The surface covered by the starting binder was a long, largely hydrophobic stretch near the N terminus of the target, a cupin domain-containing protein from Pseudomonadota. The binder, an 81-residue miniprotein, laid its third strand alongside this stretch and paired with it as in a β-sheet. Every structure and binding effect described here is a model's prediction, presumably reasonable but never measured.

Target sequence: MKITKIKLLMTAAIVTVSMVTFADNEDNSLVNLPVTKLKYFESGFGPLQAAPAYGNLANGAHGTFIKLPAGFISPAHIHSEDYHAVVISGVVANGVPGSKMEELPVGSYYFQKGGEGHISKCLSANECVLFLSQPGKFDYLPDTQTHTHTRTHQK

Starting binder: GGIVFDNEKEVIDYVKAEMAKLAKKYLPGSTISSPLSIKKEPIPAPPGEKWVKYTFVRLFAKGNTELVIRIELQFKLIPDN

Here is the predicted structure of the unmutated complex.
């Protein structure tokens, strides 16, 4: 005799309730952050310095000013999360290692897809400043894709 | 023991009711702001058993606040004679 129906016995339940509210004591308020009040700290990612505008780059969505020394050229690297960047100061280039890269002066925008290998450069004689808007945390990982394309689903 | 459901529709109806209660509790006056996301996957089970996990997510909003409710339910599949 064939069993034609399956019932579901609930054996465990996990409920997570998360509340996300816009900024703290400035909820529904203007936020003004003059350049003279930006607080740069050493990011821990090479010589890069970071200054927060909103959020915290270490743990979630953030908007952060990133300072690159004049003449800086990164190693090939990836970020886990997508980011959008606007050039605030200097001339920046961002692209695939070995490619011809477009120079991005002040006012330029670029998008960097997460998980894709790239090199970032500060081409100008003065330091470069970028504003990064990123929906997740900032990281700086070696680009294993330029070496080999492998599965990343190991536990 | 635990709660027994006759089918997936009953599970979904139960989850929607629980989410409504949680939304009322944690963000009164909020409204649904996303479709109900449903993910189903098999999970490790003792020999001779089949277990599945459902993950439900729905967003609720009020003003400039969003409430995210995630409910993960694990089930043992039981034959129904």
């Amino acid at each position: 005799m064939k069993i034609t129906k399956i019932k579901l016995l609930m054996t465990a339940a996990i409920v997570t309730v998360s509340m996300v509210t816009f900024a703290d004591n400035e909820d529904n308020s203007l936020v003004n952050l003059p350049v003279t009040k930006l607080k740069y700290f050493e990011s821990g990612f090479g010589p890069l310095q970071a200054a927060p505008a909103y959020g915290n780059l270490a743990n979630g969505a953030h908007g952060t000013f990133i300072k690159l020394p004049a003449g800086f050229i990164s190693p090939a690297h990836i970020h886990s999360e997508d980011y959008h960047a606007v050039v605030i100061s200097g001339v920046v280039a961002n692209g695939v290692p070995g490619s011809k890269m477009e120079e991005l002066p002040v006012g330029s925008y670029y998008f960097q897809k997460g998980g894709e290998g790239h090199i970032s450069k500060c081409l100008s004689a003065n330091e470069c400043v970028l504003f990064l808007s990123q929906p997740g945390k900032f990281d700086y990982l070696p680009d294993t894709q330029t070496h080999t394309h492998t599965r990343t689903h190991q536990k | 023991g635990g709660i027994v459901f006759d089918n997936e529709k009953e599970v979904i109806d139960y989850v929607k009711a629980e989410m409504a209660k949680l939304a009322k509790k944690y963000l009164p006056g909020s409204t649904i702001s996303s479709p109900l996301s449903i993910k189903k996957e098999p999970i490790p089970a003792p020999p001779g058993e089949k277990w599945v996990k459902y993950t439900f997510v729905r967003l609720f909003a009020k003003g400039n606040t969003e409430l995210v409710i995630r409910i993960e339910l694990q089930f043992k599949l039981i034959p129904d004679n």

Backbone hydrogen bonds ran from binder Asn64, opposite target Phe22, to binder Asp80, opposite target Lys5. The binder's N-terminal loop and helix added side-chain contacts. Each mutant was made from the current lead, the best design up to that point, which at first was the starting binder.

Predicted affinity after p.Val4Ala + p.Leu73Val + p.Lys76Gln + p.Asp80Ala stood below that of the current lead. The original side chains had rested on target Lys5, Lys7, Leu9, Met10 and Ala13. Every replacement was shorter, so lost packing is a plausible cause, but the mutant could not be placed reliably on the target.

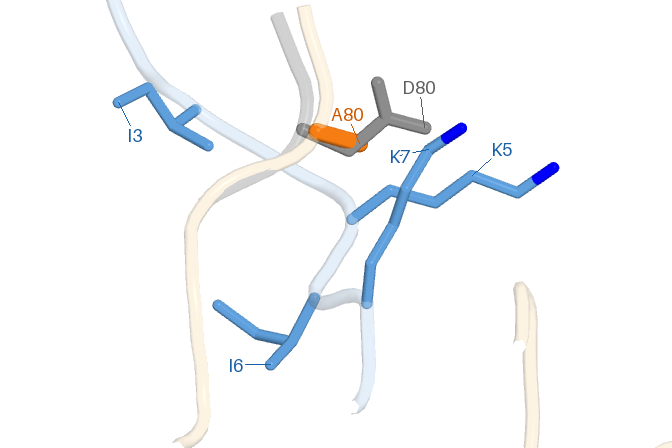
p.Asp80Ala overlaid on the earlier pose near target Lys5 and Lys7, with the old side chain gray, the new one orange and target residues blue. Dashes in these pictures mark polar contacts in a single prediction; the text counts only contacts that most of the models share.

Mutant p.Leu67Phe + p.Ile71Leu behaved as a compromised binder in the model. In the third strand, Leu67 had lain against target Val17 and Met19, and Ile71 against target Val15. Both replacements were hydrophobic too, which suggests that shape mattered, although no trustworthy complex emerged to show how.

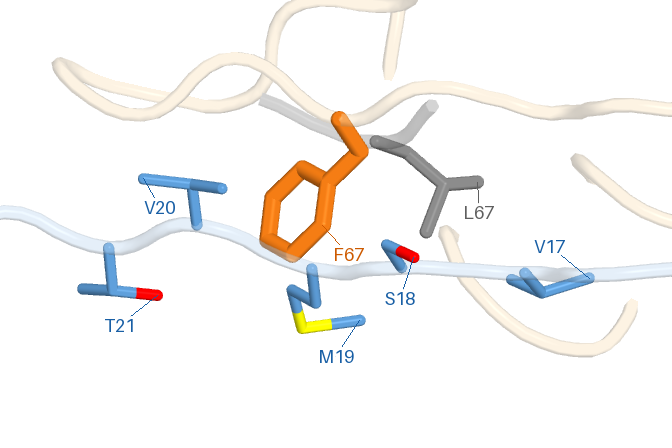
p.Leu67Phe overlaid on the earlier pose beside target Val17 and Met19.

As long as p.Leu67Phe + p.Leu73Phe was included, the binder was expected to underperform the current lead. Leu73 had covered target Met10 and Ala13. Rigid rings may have fitted poorly where leucines had sat, but the binding mode was uncertain and neither mutation was tested alone.

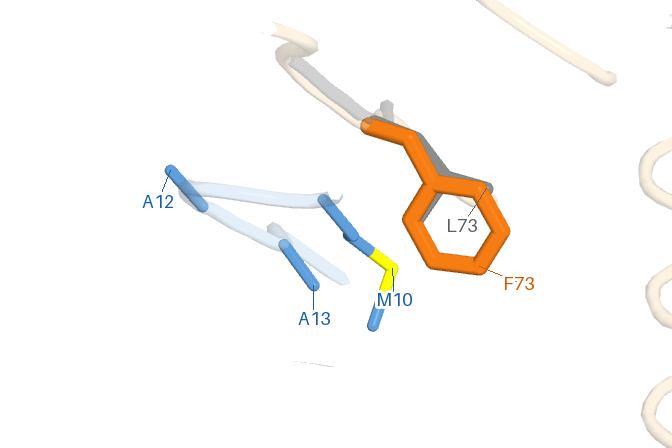
p.Leu73Phe overlaid on the earlier pose beside target Met10 and Ala13.

For p.Leu22Met + p.Phe75Tyr versus the current lead, the prediction was weaker binding. Binder Leu22 had reached from the helix to target Val17, while Phe75 had touched target Leu8, Leu9 and Met10. A hydroxyl could be unwelcome among such nonpolar neighbors, though the model gave no dependable arrangement to inspect.

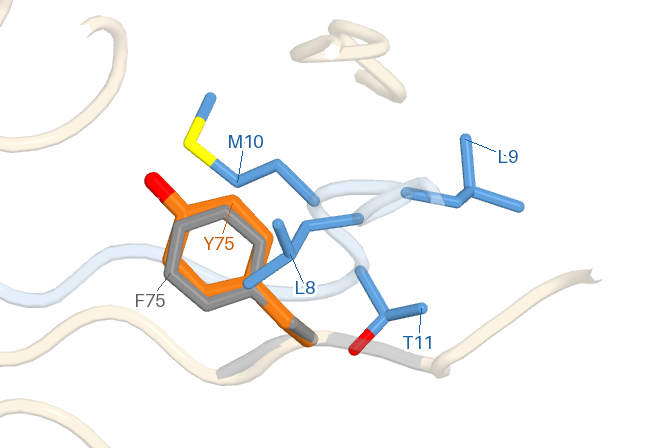
p.Phe75Tyr overlaid on the earlier pose beside target Leu8, Leu9 and Met10.

With p.Leu22Ala + p.Leu73Thr, the computed association with the target seemed to deteriorate. Both mutations removed hydrophobic bulk, from positions that had faced target Val17 and target Met10 and Ala13, respectively. The new contacts were unknown because the placement was again doubtful.

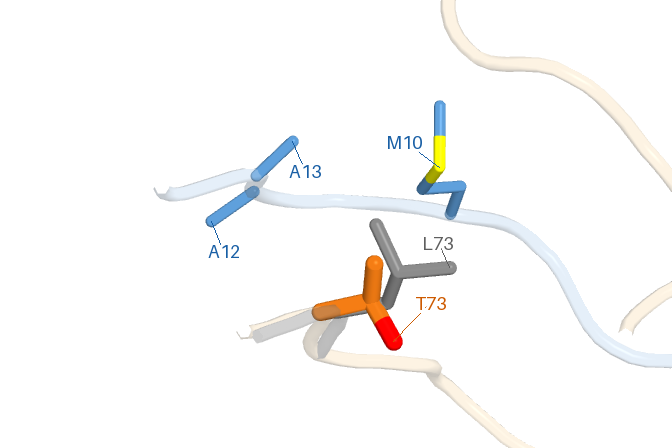
p.Leu73Thr overlaid on the earlier pose near target Met10, Ala12 and Ala13.

Predicted affinity after p.Asp6Tyr + p.Asn64Ile + p.Ile69Arg + p.Gln74Lys stood far below that of the current lead. Asp6 had formed a salt bridge with target Lys7, Asn64 and Gln74 had joined in the backbone pairing, and Ile69 had only grazed target Thr16 and Val17. New positive charges beside an uncharged stretch may have been costly, but there was no credible complex to check.

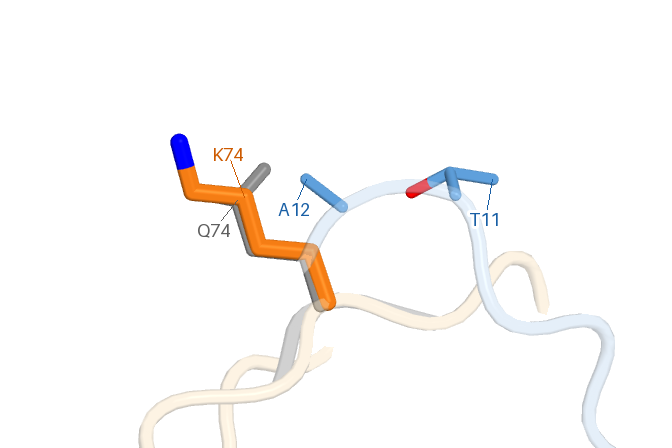
p.Gln74Lys overlaid on the earlier pose beside target Thr11 and Ala12.

Mutant p.Glu66Ile + p.Leu67Ala behaved as a greatly improved binder in the model. Glu66 had offered only backbone bonding to target Val20, whereas isoleucine kept this and also met target Phe22 and Ala58. Ala67 retained target Met19 but lost Val17. Elsewhere, binder Ser34 and Pro35 reached target Phe45 and Tyr140, extending the interface beyond the strand. Removing a charge from nonpolar surroundings probably helped, although the mutations were not separated. This mutant became the current lead.

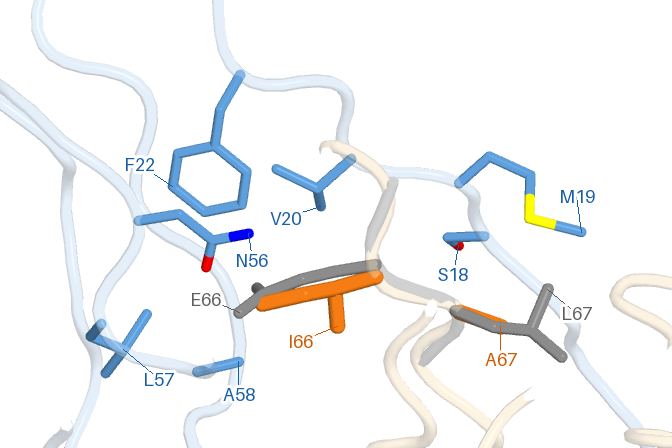
p.Glu66Ile + p.Leu67Ala near target Met19, Val20, Phe22 and Ala58, with the old binder overlaid on the new pose.

As long as p.Val68Gln + p.Phe75Tyr was included, the binder was expected to fall far short of the current lead. Val68 had packed against Phe41 in a target loop, and glutamine traded this for a hydrogen bond to the backbone of target Glu42. Tyr75 kept the partners of Phe75, though binder Phe5 lost target Met10. The polar bond may have been poor payment for hydrophobic contact, but tyrosine could share the blame.

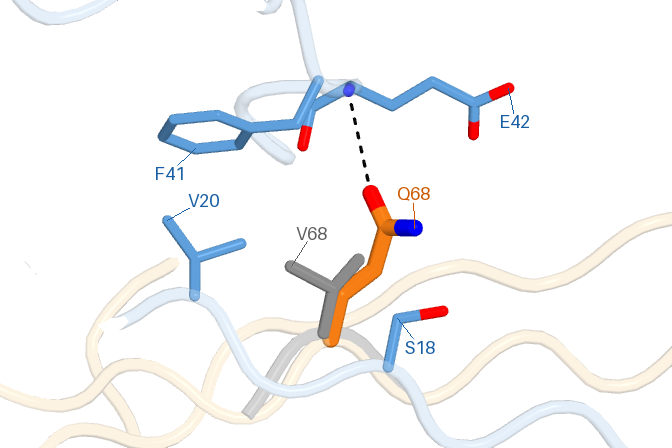
p.Val68Gln beside target Ser18, Phe41 and Glu42.

For p.Tyr26Phe + p.Ser37Thr + p.Leu59Gln + p.Ile66Tyr versus the current lead, the prediction was much weaker binding. Phe26 still met target Val17. Ser37, in the first strand, had nestled against target Gly44 and Gly46 and hydrogen-bonded to the Gly46 backbone, while threonine scarcely reached either. Gln59 shifted from target Ser43 to Phe45, and Tyr66 exchanged target Phe22 for Phe41. The fit against the loop was probably disturbed.

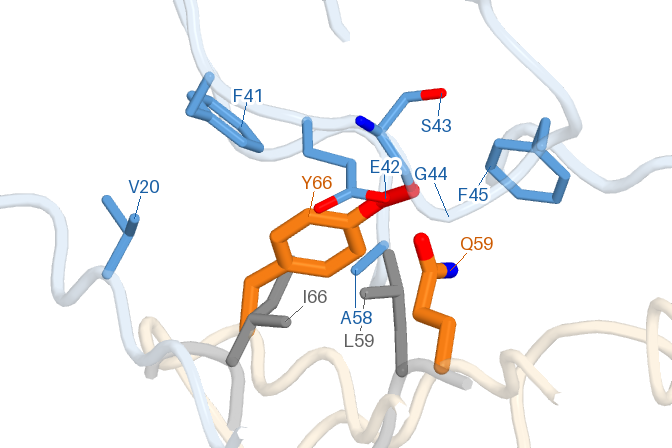
p.Ile66Tyr and p.Leu59Gln near target Phe41, Ser43, Phe45 and Ala58.

With p.Ile66Ala + p.Ala67Leu + p.Gln74Trp + p.Leu77Glu, the computed association seemed to improve. Ala66 kept target Phe22 while releasing Ala58, and the restored Leu67 regained target Val17. Trp74 preserved the backbone bonds and spread from target Ala12 onto Ala13 and Ile14. Glu77 held target Ile6 but lost Leu8. Binder Val57 and Val68 also gained target Gly44 and Glu42, respectively. Broader packing may explain the gain, and all four mutations passed into the current lead.

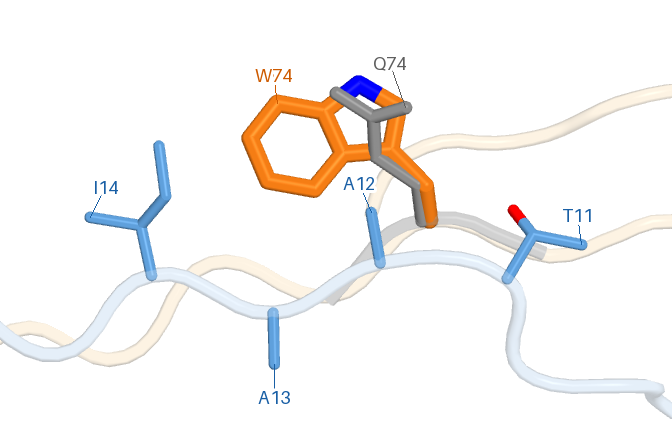
p.Gln74Trp beside target Thr11, Ala12, Ala13 and Ile14.

Predicted affinity after p.Asn7Asp + p.Glu8Phe stood level with that of the current lead, which was retained. Both positions, at the start of the binder's helix, had merely brushed target Leu8. Asp7 made no lasting contact and Phe8 remained marginal, so the added ring apparently had little to cover.

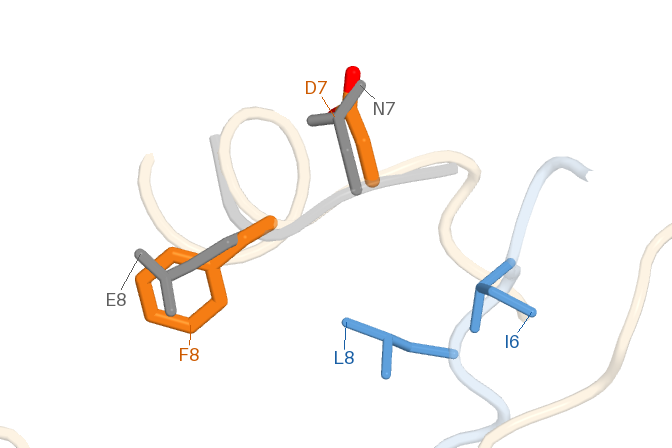
p.Asn7Asp + p.Glu8Phe near target Ile6 and Leu8.

Mutant p.Leu59Phe + p.Lys76Leu behaved as a compromised binder in the model. Leu59, in the second strand, had rested on target Phe41, and phenylalanine added target Phe22, Leu57 and Ala58. Leu76 kept its backbone pairing, while its packing moved from target Thr11 to Leu9. These contacts did not explain the decline, a reminder that touching more need not mean fitting better.

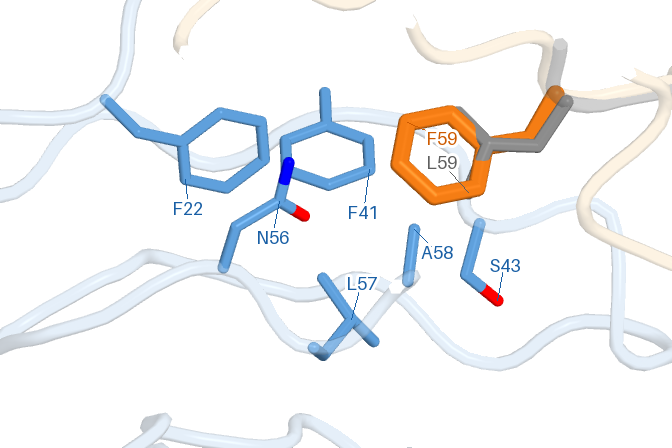
p.Leu59Phe among target Phe22, Phe41, Leu57 and Ala58.

As long as p.Ser37Lys + p.Arg70Asn + p.Trp74Phe + p.Ile78Val was included, the binder was expected to trail the current lead by a wide margin. Asn70 lost the arginine's salt bridge to target Glu42. Lys37 formed one instead and kept the bond to target Gly46, but left Gly44. Phe74 lost target Ala13, while Val78 kept its partners. Binder Val57 and Val68 also lost their packing on the loop, for which the relocated salt bridge apparently could not compensate.

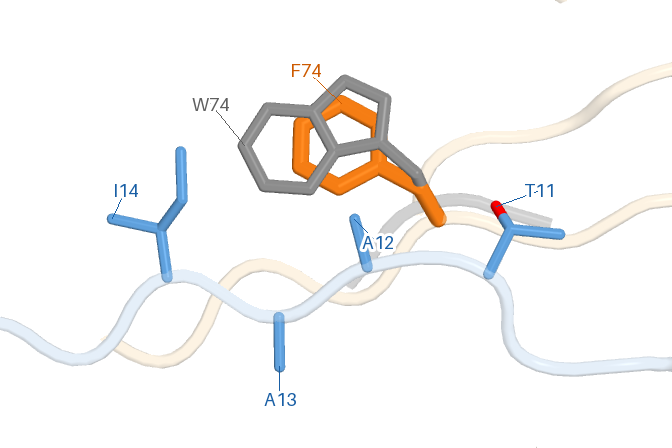
p.Trp74Phe beside target Ala12, Ala13 and Ile14.

For p.Phe75Ala + p.Asp80Leu versus the current lead, the prediction was equivalent binding, and the lead was unchanged. Ala75 kept only target Leu8, and Leu80 gave up a salt bridge to target Lys7 while keeping its packing and backbone bond. Binder Phe5 and Val11 newly met target Leu8, perhaps making up for the missing ring.

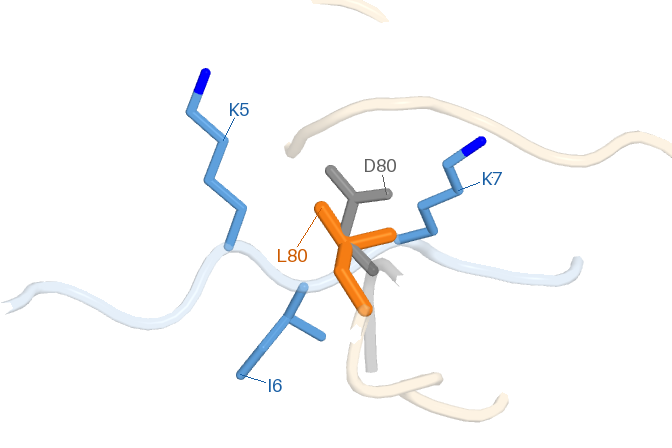
p.Asp80Leu beside target Lys5 and Lys7.

With p.Ser37Leu + p.Leu59Val, the computed association seemed to deteriorate sharply. Leu37 still touched target Gly46 but could not make serine's hydrogen bond, and it lost Gly44. The shorter Val59 no longer reached target Phe41. Binder Val57 and Val68 lost loop contacts too. Both mutations faced this loop, which suggests that it contributed substantially.

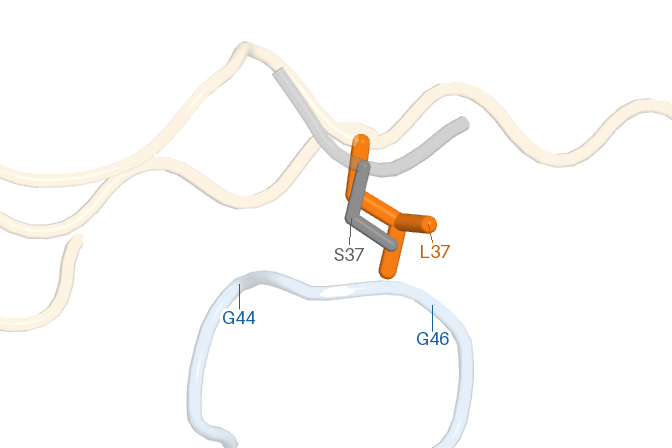
p.Ser37Leu beside target Gly44 and Gly46.

Predicted affinity after p.Ala66Leu + p.Trp74Asn stood below that of the current lead. Leu66 added target Phe41 and Ala58, while Asn74 gave up target Ala13 and Ile14. Binder Val57 lost target Gly44, and Val68 lost target Glu42. Leucine may have nudged the loop away, or the lost indole may have mattered, and this pair could not distinguish the two.

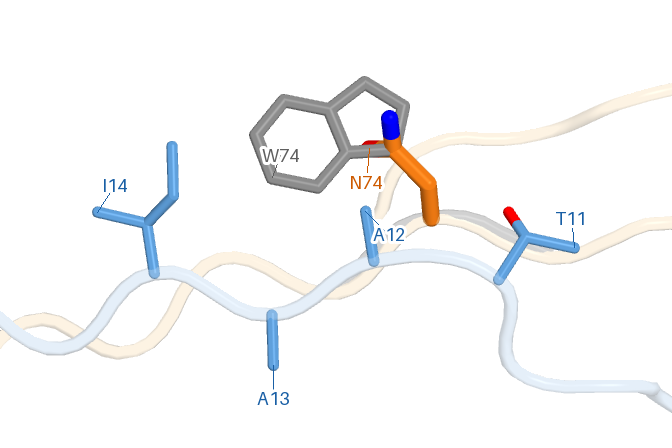
p.Trp74Asn beside target Ala12, Ala13 and Ile14.

Mutant p.Pro35Leu + p.Leu67Val + p.Glu72Tyr + p.Asp80Leu behaved as a severely compromised binder in the model. Position 35 moved from target Phe45 to Tyr140 and Pro142, and binder Val57 and Leu59 lost target Glu42 and Phe41, respectively. Val67 kept its partners, Tyr72 added packing on target Ile14, and Leu80 again lacked the salt bridge. Since Leu80 had been tolerated before, a loosened hold on the loop was the likelier cause.

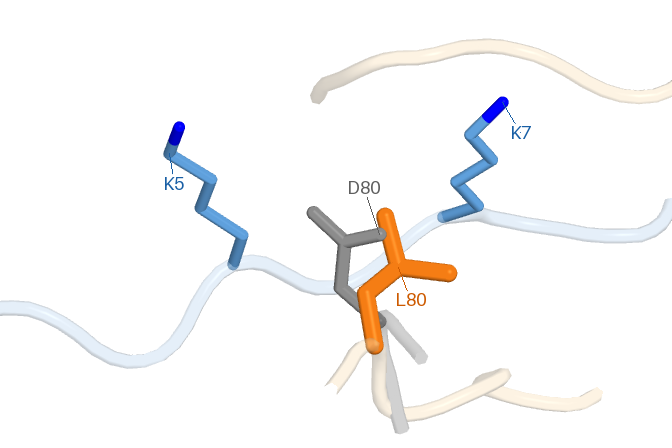
p.Asp80Leu near target Lys5 and Lys7.

As long as p.Val57Glu + p.Thr65Glu + p.Trp74Phe + p.Ile78Val was included, the binder was expected to underperform the current lead badly. Glu57 bonded to the backbone of target Glu42 but lost Gly44, and it brought one acid close to another. Glu65 lost threonine's packing on target Met19. Phe74 again missed target Ala13, and Val78 kept its contacts. Binder Ser34 and Ser37 lost loop packing, which a new salt bridge from binder Lys39 to target Glu42 apparently did not offset.

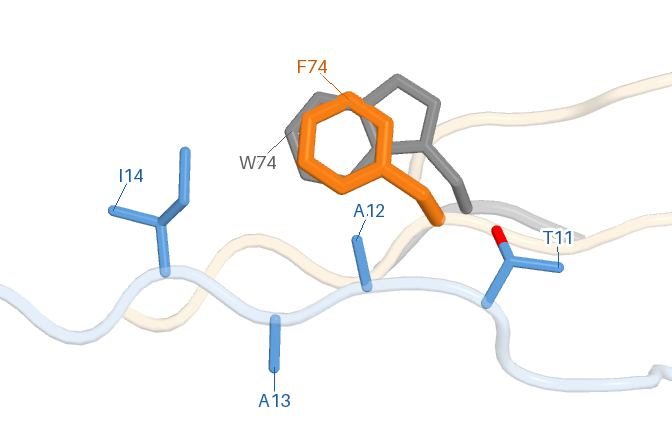
p.Trp74Phe alongside target Thr11 through Ile14.

For p.Val4Lys + p.Asp6Tyr + p.Trp74Asn + p.Ile78Glu versus the current lead, the prediction was equivalent binding, so the lead stayed. Lys4 put a like charge near target Lys7, Tyr6 replaced the salt bridge to that lysine with packing, and Glu78 stopped packing against it. Asn74 lost target Ala13 and Ile14, although binder Glu72 picked up Ile14. The backbone pairing survived, suggesting that these side chains were negotiable and that Trp74 was not essential.

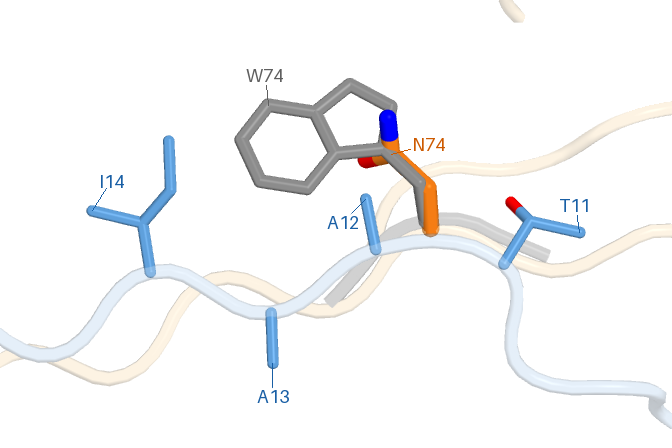
p.Trp74Asn alongside target Thr11 through Ile14.

The best design overall carried p.Glu66Ala + p.Gln74Trp + p.Leu77Glu relative to the start. It was predicted to bind far better than the starting binder, with a confidently modelled interface.

Final binder: GGIVFDNEKEVIDYVKAEMAKLAKKYLPGSTISSPLSIKKEPIPAPPGEKWVKYTFVRLFAKGNTALVIRIELWFKEIPDN

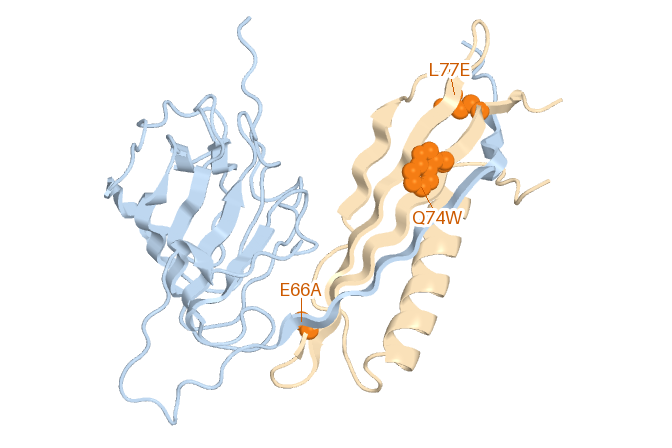
The whole final complex, with the target pale blue, the binder pale orange and the side chains that differ from the start as orange spheres.

The predictions favored a binder that paired its strand with target Lys5 through Phe22 and also held the loop from target Phe41 to Gly46. Along the strand, they favored a small or β-branched nonpolar residue at binder position 66, facing target Phe22, and aliphatic side chains at 67, 71 and 73 over target Met19, Val17, Val15, Ala13 and Met10. Tryptophan at 74 widened the coverage, though asparagine passed in one combination.

At the loop, the favored binder residues were Ser37, small and able to bond to the backbone of target Gly46, together with nonpolar Pro35, Val57, Leu59 and Val68, and Arg70 paired with target Glu42. Every mutant that altered one of these was predicted to bind worse, although always with other mutations present.

The predictions argued against larger residues at binder position 37, polar ones at 57 and 68, phenylalanine at 59, 67 or 73, and tyrosine at 75, with the same caveat. They left more freedom around target Lys7, where salt bridges could be given up, and they did not reward extra contacts that came at the expense of the loop.